# Minibinder designs against a DUF4878 domain-containing protein from Phycisphaerae

Target sequence: MNYRRHILAIVLAGLPLLGAGCEREVRVVKYNPFLGGLPGAESGMPVVRSLGEYNDPTAVPLDQLVQEKEPGKKTLVAKSGRHLMIHIYNTLKDNDKDLFVREVLSSLTKTECFEQTVDPGEAFDYLKAREEDIRALFDMMPAGEQTPGVLMQPVGKNVYRVQVSGLGTSDLAWTGFDMVMEKGNWKLRWFVK

Starting binder: NRRKRILLFFRFLERRAELAARNAADGDDLDSYNSYSPDDFEEFLESSDIREDLAEVERELAQ

Modelled complex:
Amino acid sequence: MNYRRHILAIVLAGLPLLGAGCEREVRVVKYNPFLGGLPGAESGMPVVRSLGEYNDPTAVPLDQLVQEKEPGKKTLVAKSGRHLMIHIYNTLKDNDKDLFVREVLSSLTKTECFEQTVDPGEAFDYLKAREEDIRALFDMMPAGEQTPGVLMQPVGKNVYRVQVSGLGTSDLAWTGFDMVMEKGNWKLRWFVK
Amino acid sequence: NRRKRILLFFRFLERRAELAARNAADGDDLDSYNSYSPDDFEEFLESSDIREDLAEVERELAQ
Repeated sequence: MNYRRHILAIVLAGLPLLGAGCEREVRVVKYNPFLGGLPGAESGMPVVRSLGEYNDPTAVPLDQLVQEKEPGKKTLVAKSGRHLMIHIYNTLKDNDKDLFVREVLSSLTKTECFEQTVDPGEAFDYLKAREEDIRALFDMMPAGEQTPGVLMQPVGKNVYRVQVSGLGTSDLAWTGFDMVMEKGNWKLRWFVK
Repeated sequence: NRRKRILLFFRFLERRAELAARNAADGDDLDSYNSYSPDDFEEFLESSDIREDLAEVERELAQ
């Protein structure tokens, strides 16, 4: 049974402890965060835990996330789950399969592709066909893993799950994604239901 | 059908965490989640867990 070799990681990931905190004294603003516009109607954290500070997405200049030491050969920097989400979103939007496979997709996932004789570019095609589902998920996480109601939990060695919780997530094709730290940058492990 | 297999493989990956949770045991080694056996996907293909995924893949290929 193949699941027995993954037992440990799942036991740690099964408890989203934010459920009670999501609505207790927290006002969670549900918005279309990647299209700009700060939500005007807030419900969630009553301690305005820096809602204004939280909504400063311009604090991370794009040129710090994208490096191009040789013409046409970009290197992507992802020091947070939010950085990784930006790279996933942008490579899909720009239809840049080569960059996605090279700089966004984890080596763990690429190894799994190889072992099944699957070109990792198929991973990009699979996600591109479901780009609206990814956008729906990311819209629930305007500040990535720091978004109220989003859990970030270890699920494996250097692997973390970023996952939305609470009611209203039943329409999502995916509720989160796993990311792995590889050589100083977060990479996409895969999406999770 | 190779295209069907590829689509099922990525559906397996997105379901892997859910499927592994059903077999989890207390106090386990986190390193095991990072590993992958080629047999894991084959077992998924033979399992009853595949039914919904197979139906959706077949609909996608037929369109």

All structures and binding outcomes here are computed predictions, not measurements.

## Y36→P/E43→R

In the starting binder, our first reference, loop residue Y36 packs against target E112 and E115 and hydrogen-bonds to Q116. E43, in helix 2, has no lasting target contact. Swapped in, Y36→P/E43→R boosts predicted binding, and this design becomes the reference. P36 keeps only the E112 contact, R43 stays off the target, and the pose shifts. Proline may stiffen the loop, though neither change is tested alone.

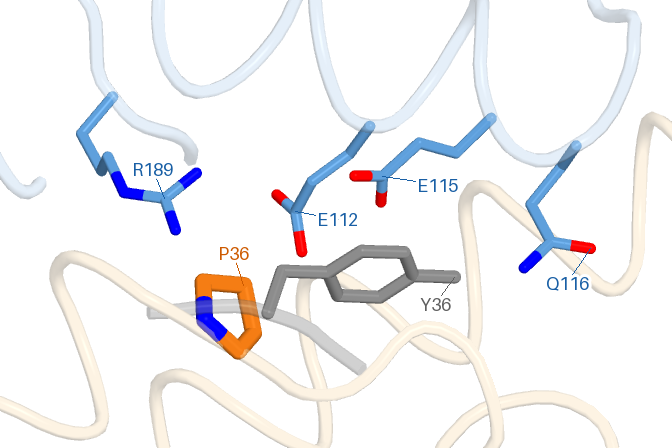
Y36→P near target E112, E115, Q116 and R189, with the old side chain gray, the new one orange and target residues blue. These views use one predicted model apiece and draw its polar contacts as dashes; the text follows the consensus of the predictions, so the two can differ.

## A21→G/S35→N

Binder A21, in helix 1, grazes target R161, while loop residue S35 makes no steady contact. With both changes, the binder is predicted to grip the target far better, and the pair is carried forward. G21 brushes target Q153, V155 and R161, N35 stays clear, and binder A17 gains packing on target V192. Losing a methyl group may let the helix settle closer, but these modest differences hardly explain so large a gain.

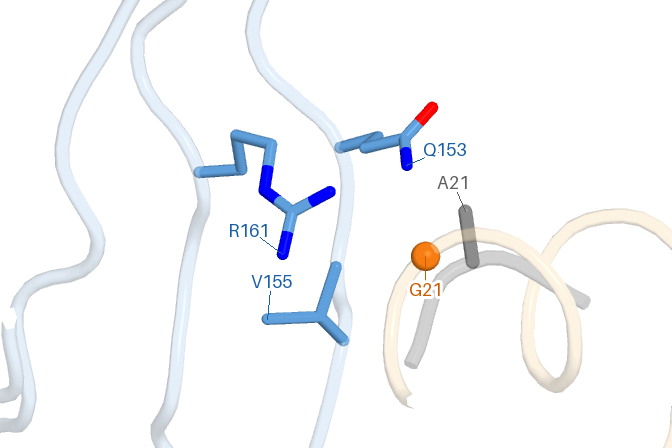
A21→G beside target Q153, V155 and R161.

## R16→S/E60→R

Binder R16 forms a salt bridge with target E112, despite lying near target R189. E60, in helix 3, forms another with target R130. R16→S/E60→R leaves a weaker predicted binder, so the reference stands. S16 loses contact, R60 meets the like-charged R130, and binder E14 loses its bridge to target K193. Giving up three ion pairs together is a plausible cause.

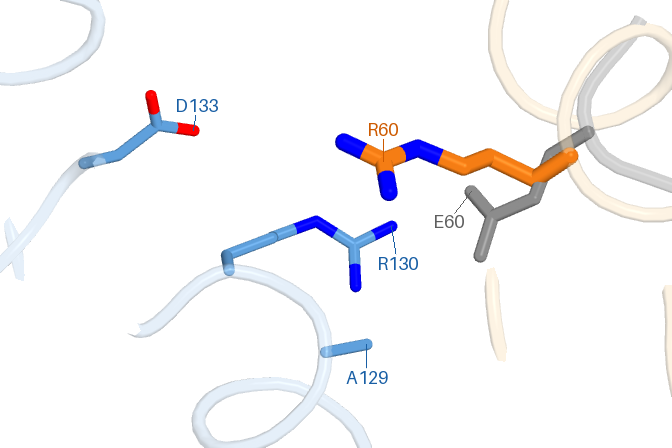
E60→R near target A129, R130 and D133.

## R5→Q/F9→L

In helix 1, R5 hydrogen-bonds to target Q116, and F9 packs against target E112, C113, Q116 and V118. With R5→Q/F9→L, the binder is expected to bind about as tightly, and the reference is kept. Q5 loses the bond, but L9 retains all those partners except E112, and binder R2 gains bonds to the target backbone at Q116 and T117. Leucine seems hydrophobic and large enough to stand in for the ring.

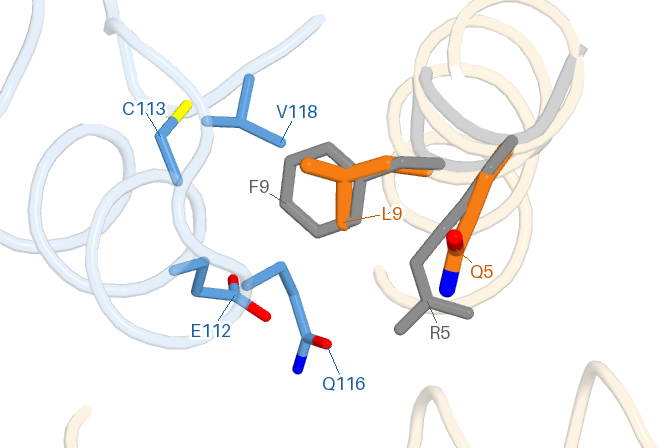
R5→Q/F9→L with target E112, C113, Q116 and V118.

## A24→K/E52→D

Binder A24 rests on target V155, while E52, in helix 3, has no steady partner. Introduced into the reference, the pair impairs predicted binding and is dropped. Neither new residue holds a target contact. A long, charged lysine probably suits the valine less than alanine does, although aspartate could also weaken helix 3.

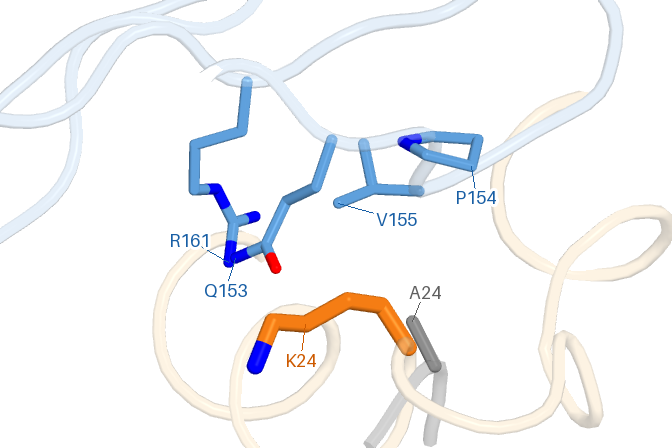
A24→K near target Q153, P154, V155 and R161.

## F9→S/E14→M

Binder F9 covers the target patch around C113 and V118. E14 hydrogen-bonds to target Y126 and W174 and pairs with K193. With F9→S/E14→M, the modelled grip is far worse. S9 reaches only target Q116, and M14 trades the polar network for packing on target W190. Binder R5 and P38 also lose their bonds to Q116. Serine is likely too small for its site, and methionine cannot replace a carboxylate's bonds.

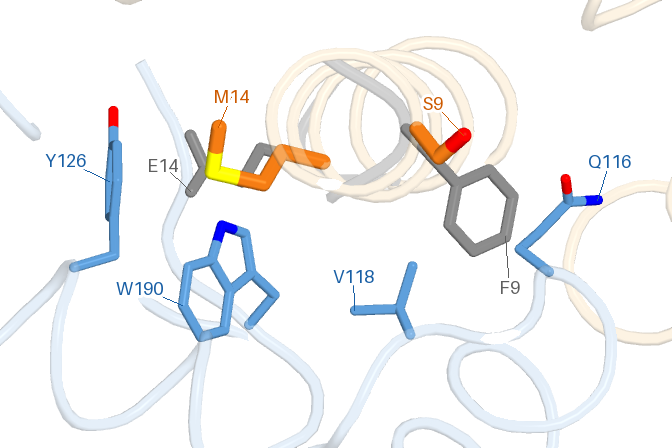
F9→S/E14→M with target Q116, V118, Y126 and W190, the old binder overlaid on the new pose.

## F9→D/A17→L

Binder F9 lies along target E112 to V118, while A17 packs on target V192 and bonds to R161 through its backbone. F9→D/A17→L leaves the binder far weaker in the prediction. The pose shifts, D9 only grazes target Q116 and V118, and L17 keeps its backbone bond but packs on target R189 instead of V192. Aspartate puts a negative charge on a partly nonpolar patch beside an acid, and leucine may be too bulky for alanine's place.

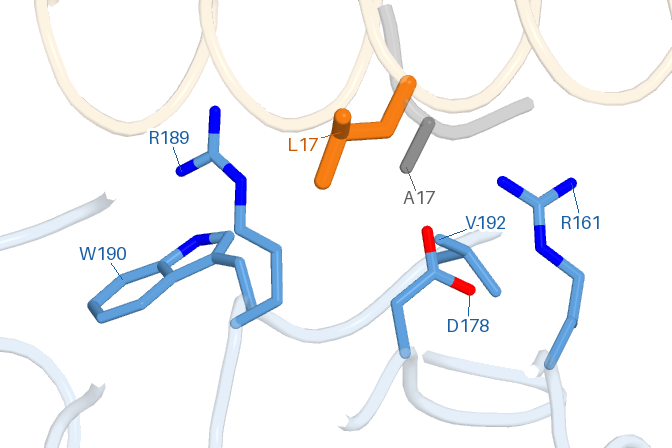
A17→L among target R161, D178, R189, W190 and V192, the old binder overlaid on the new pose.

## G21→F/L30→D

Binder G21 skims target Q153, V155 and R161, and loop residue L30 packs on target V155 and G156. With these changes, the binder is expected to bind less tightly. F21 gains no firm contact, D30 leaves the surface, and binder A24 loses V155. The likely cost is the loss of nonpolar cover over that valine.

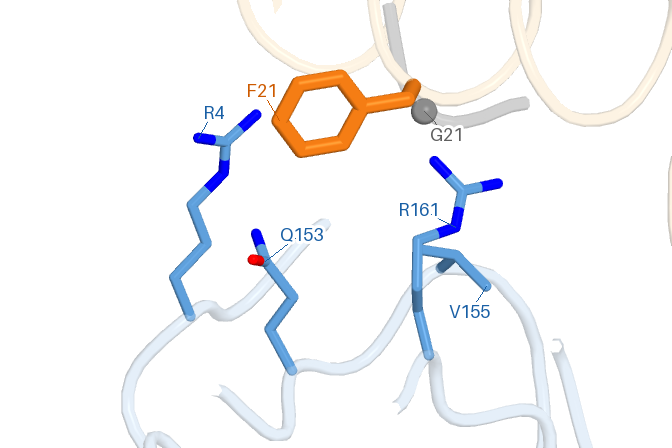
G21→F with target R4, Q153, V155 and R161.

## L30→I/E60→R

Binder L30 sits on target V155 and G156, and E60 pairs with target R130. Swapped into the reference, L30→I/E60→R leaves predicted binding about the same and is not adopted. I30 preserves the packing. R60 again faces R130, and binder E14 loses its bridge to target K193, while binder R3 gains one to target E122. The E60 bridge thus looks dispensable here, which points toward R16→S as the costlier part of R16→S/E60→R.

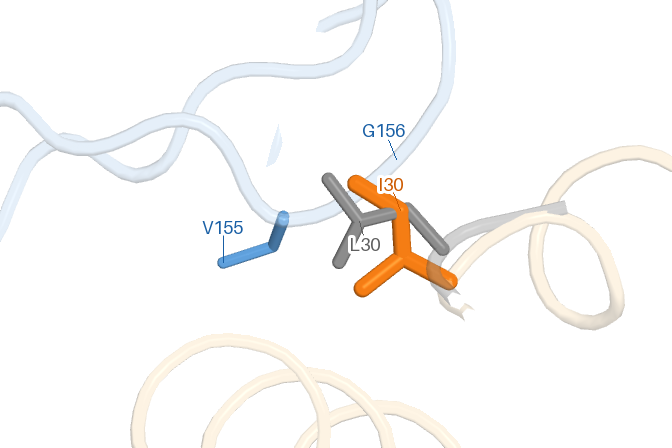
L30→I against target V155 and G156.

## L13→F/A20→P

In helix 1, L13 packs on target W190, and A20 lightly touches target V155 and R161. With L13→F/A20→P, the binder is predicted to grip worse. F13 adds contacts with target T109 and E112, but P20 has none, and binder Y33 loses its backbone bond to target R189. Proline lacks the amide hydrogen a helix needs, so distortion may outweigh the extra packing.

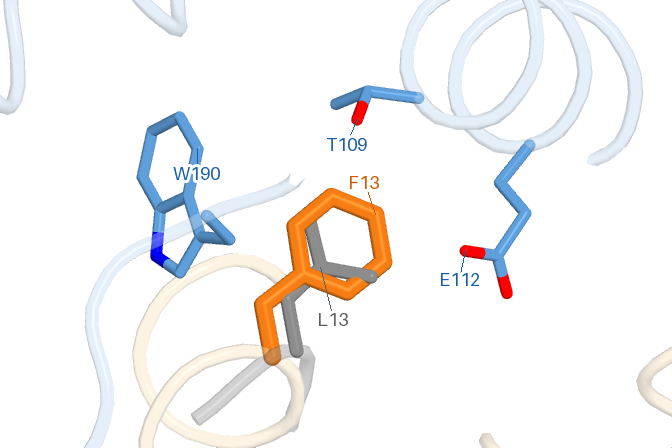
L13→F beside target T109, E112 and W190.

## R16→Y/A20→K

Binder R16 pairs with target E112, and A20 sits at the edge of target V155 and R161. R16→Y/A20→K leaves a much weaker predicted binder. Neither replacement keeps a steady contact, and packing is lost between binder A17 and target V192 and between binder Y33 and target D178. As with serine at 16, the missing salt bridge is a likely cost, and lysine may be unwelcome near R161.

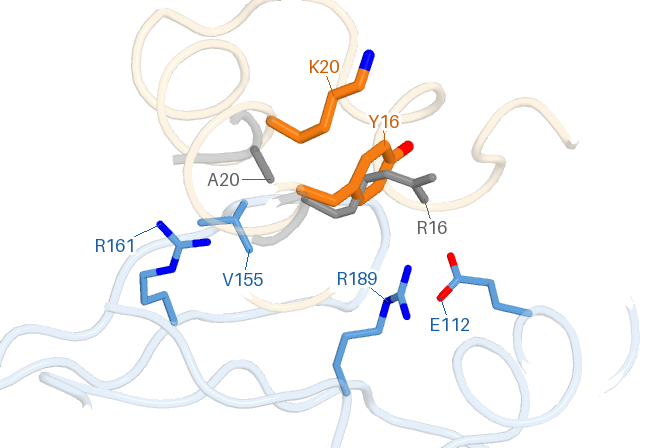
R16→Y/A20→K near target E112, V155, R161 and R189.

## Y33→D/P36→K

In the binder's loop, Y33 packs on target V155, V159, D178 and R189, hydrogen-bonding to D178 and, through its backbone, to R189. P36 rests on target E112. With Y33→D/P36→K, the binder is expected to bind less tightly. D33 keeps V159 and gains a salt bridge to R189 and a backbone bond to V155, while K36 only brushes E112 and R189. Binder A24, L30 and N34 all lose packing, suggesting that the new bonds cannot make up for a poorly seated loop.

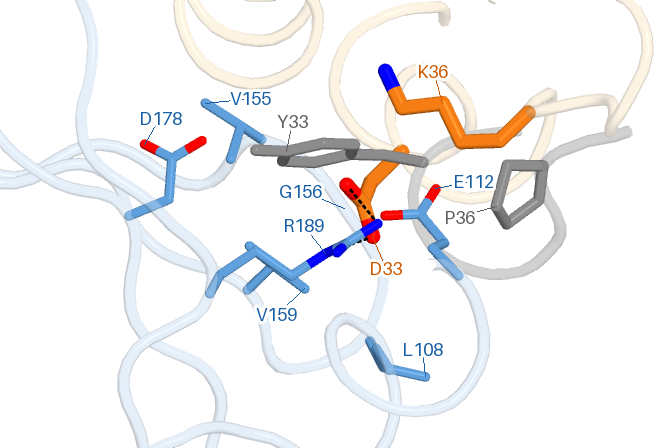
Y33→D/P36→K with target L108, E112, V155, G156, V159, D178 and R189.

## F9→Y/E60→K

Binder F9 presents a plain ring to target E112, C113, Q116 and V118, and E60 bridges to target R130. Placed in the reference, the pair impairs predicted binding. Y9 hydrogen-bonds to the target backbone at E112 and C113, but binder R5, I6 and F10 each lose a contact, and K60 scarcely reaches R130. Since a positive charge at 60 can be tolerated, the hydroxyl is the likelier problem, perhaps by nudging helix 1.

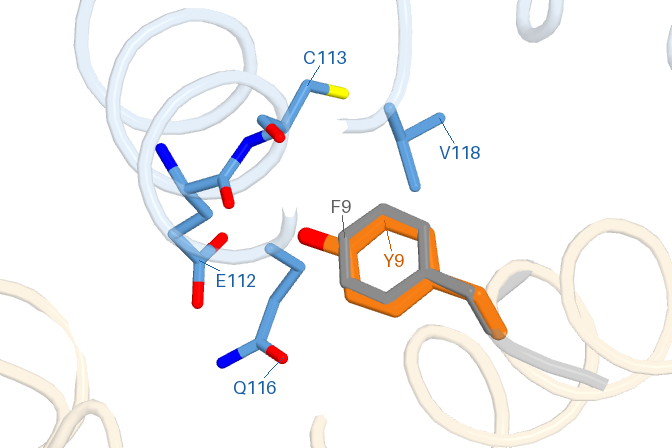
F9→Y against target E112, C113, Q116 and V118.

## F10→Y/E60→R

Binder F10 nestles among target C113, V118, E122, A123, Y126 and W190, with a backbone bond to W190, while E60 pairs with target R130. With F10→Y/E60→R, the computed grip is far worse. Y10 keeps these contacts and adds bonds to the target backbone at D119 and A123. R60 lies near R130, and binder E14 again loses its bridge to target K193. Both of those effects also occur in the neutral L30→I/E60→R design, so suspicion falls on burying a hydroxyl in a snug, largely nonpolar pocket.

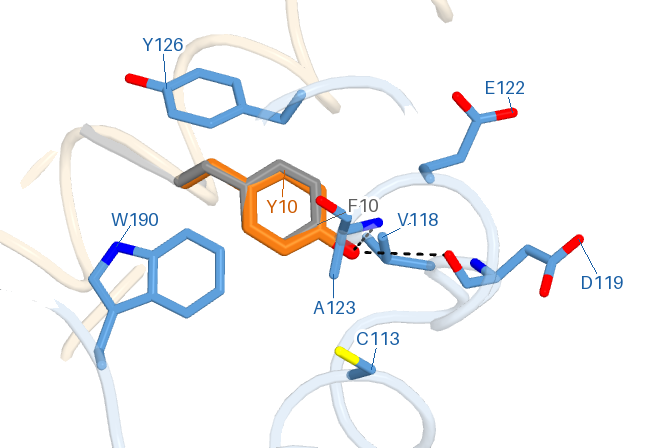
F10→Y among target C113, V118, D119, E122, A123, Y126 and W190.

## I6→A/F9→T

Binder I6 packs on target V118 and E122, one helical turn from F9 on the C113 patch. I6→A/F9→T leaves the binder weaker in the model. A6 keeps both partners, but T9 reaches only target Q116, and binder F10 loses target C113. Two smaller side chains probably bury less nonpolar surface.

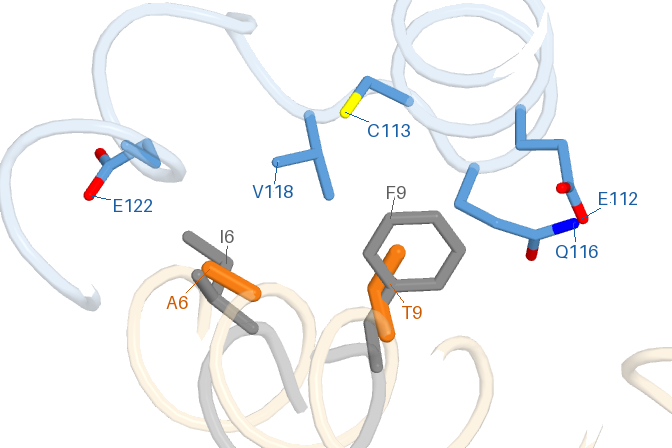
I6→A/F9→T with target E112, C113, Q116, V118 and E122.

## N34→Q/F41→S

Binder N34 packs on target K157 and hydrogen-bonds to its backbone. F41, in helix 2, leans on target Q116. With N34→Q/F41→S, the binder is expected to bind far less tightly. Both new residues still touch their partners, but the K157 bond disappears, as does the bond from binder R5 to Q116. Glutamine may be too long for the former, and removing the ring may loosen the binder's own fold.

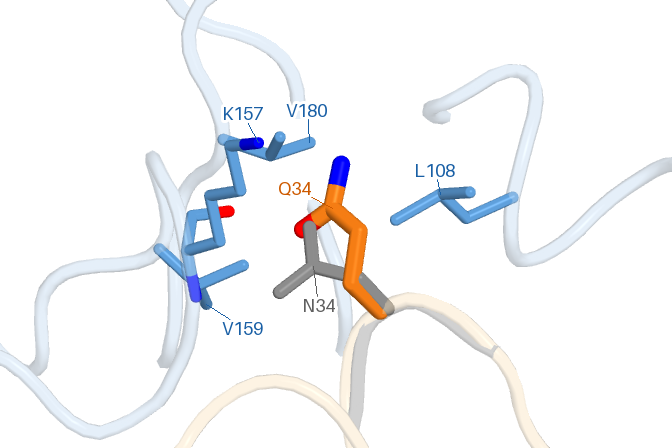
N34→Q near target L108, K157, V159 and V180, the old binder overlaid on the new pose.

## P36→L/I50→A

Binder P36 packs on target E112, while I50, in helix 3, has no steady target contact. Swapped in, P36→L/I50→A does not appreciably alter predicted binding, and the reference stays. L36 packs on E112 as before, and A50 remains off the target. Proline's rigidity therefore seems unnecessary at 36.

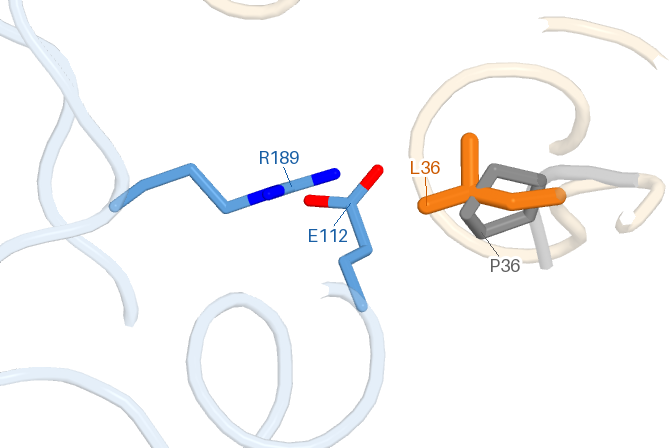
P36→L beside target E112 and R189.

## The best design and what the target wants

The best design carries A21→G/S35→N/Y36→P/E43→R. It is predicted to bind far better than the starting binder, with a confidently modelled interface.

Final binder: NRRKRILLFFRFLERRAELAGRNAADGDDLDSYNNPSPDDFERFLESSDIREDLAEVERELAQ

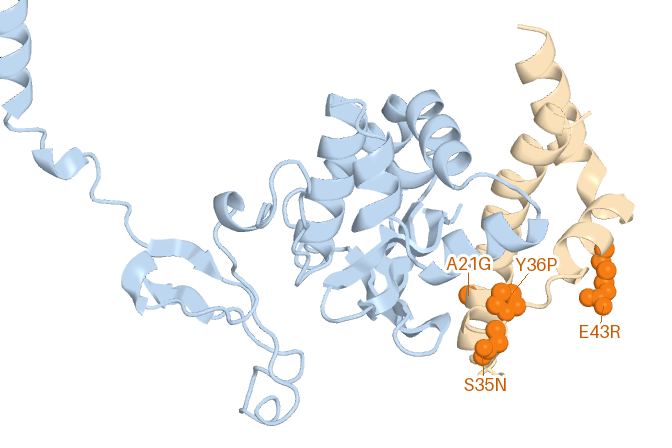
The final complex, with the target pale blue, the binder pale orange and side chains that differ from the start as orange spheres.

Because every change comes paired, preferences at single positions are inferences. The predictions favor a nonpolar face on binder helix 1, with phenylalanine at 10 in the pocket lined by target C113, V118, Y126 and W190, phenylalanine or leucine at 9, and I6 and L13 alongside. Around it, they favor binder E14 bonded to target Y126 and W174, R16 paired with target E112, and small residues at 17, 20, 21 and 24.

In the binder's loop, they favor leucine or isoleucine at 30 over target V155, Y33 reaching target D178, N34 bonded to the backbone of target K157, and proline or leucine at 36. Binder F41 is worth keeping, while the charge at 60 appears less important.

The changes to avoid are small or charged residues at 9, tyrosine at 9 or 10, proline within helix 1, and charged residues in place of those covering target V155. In these models, an added hydrogen bond or salt bridge does not readily repay disturbed packing.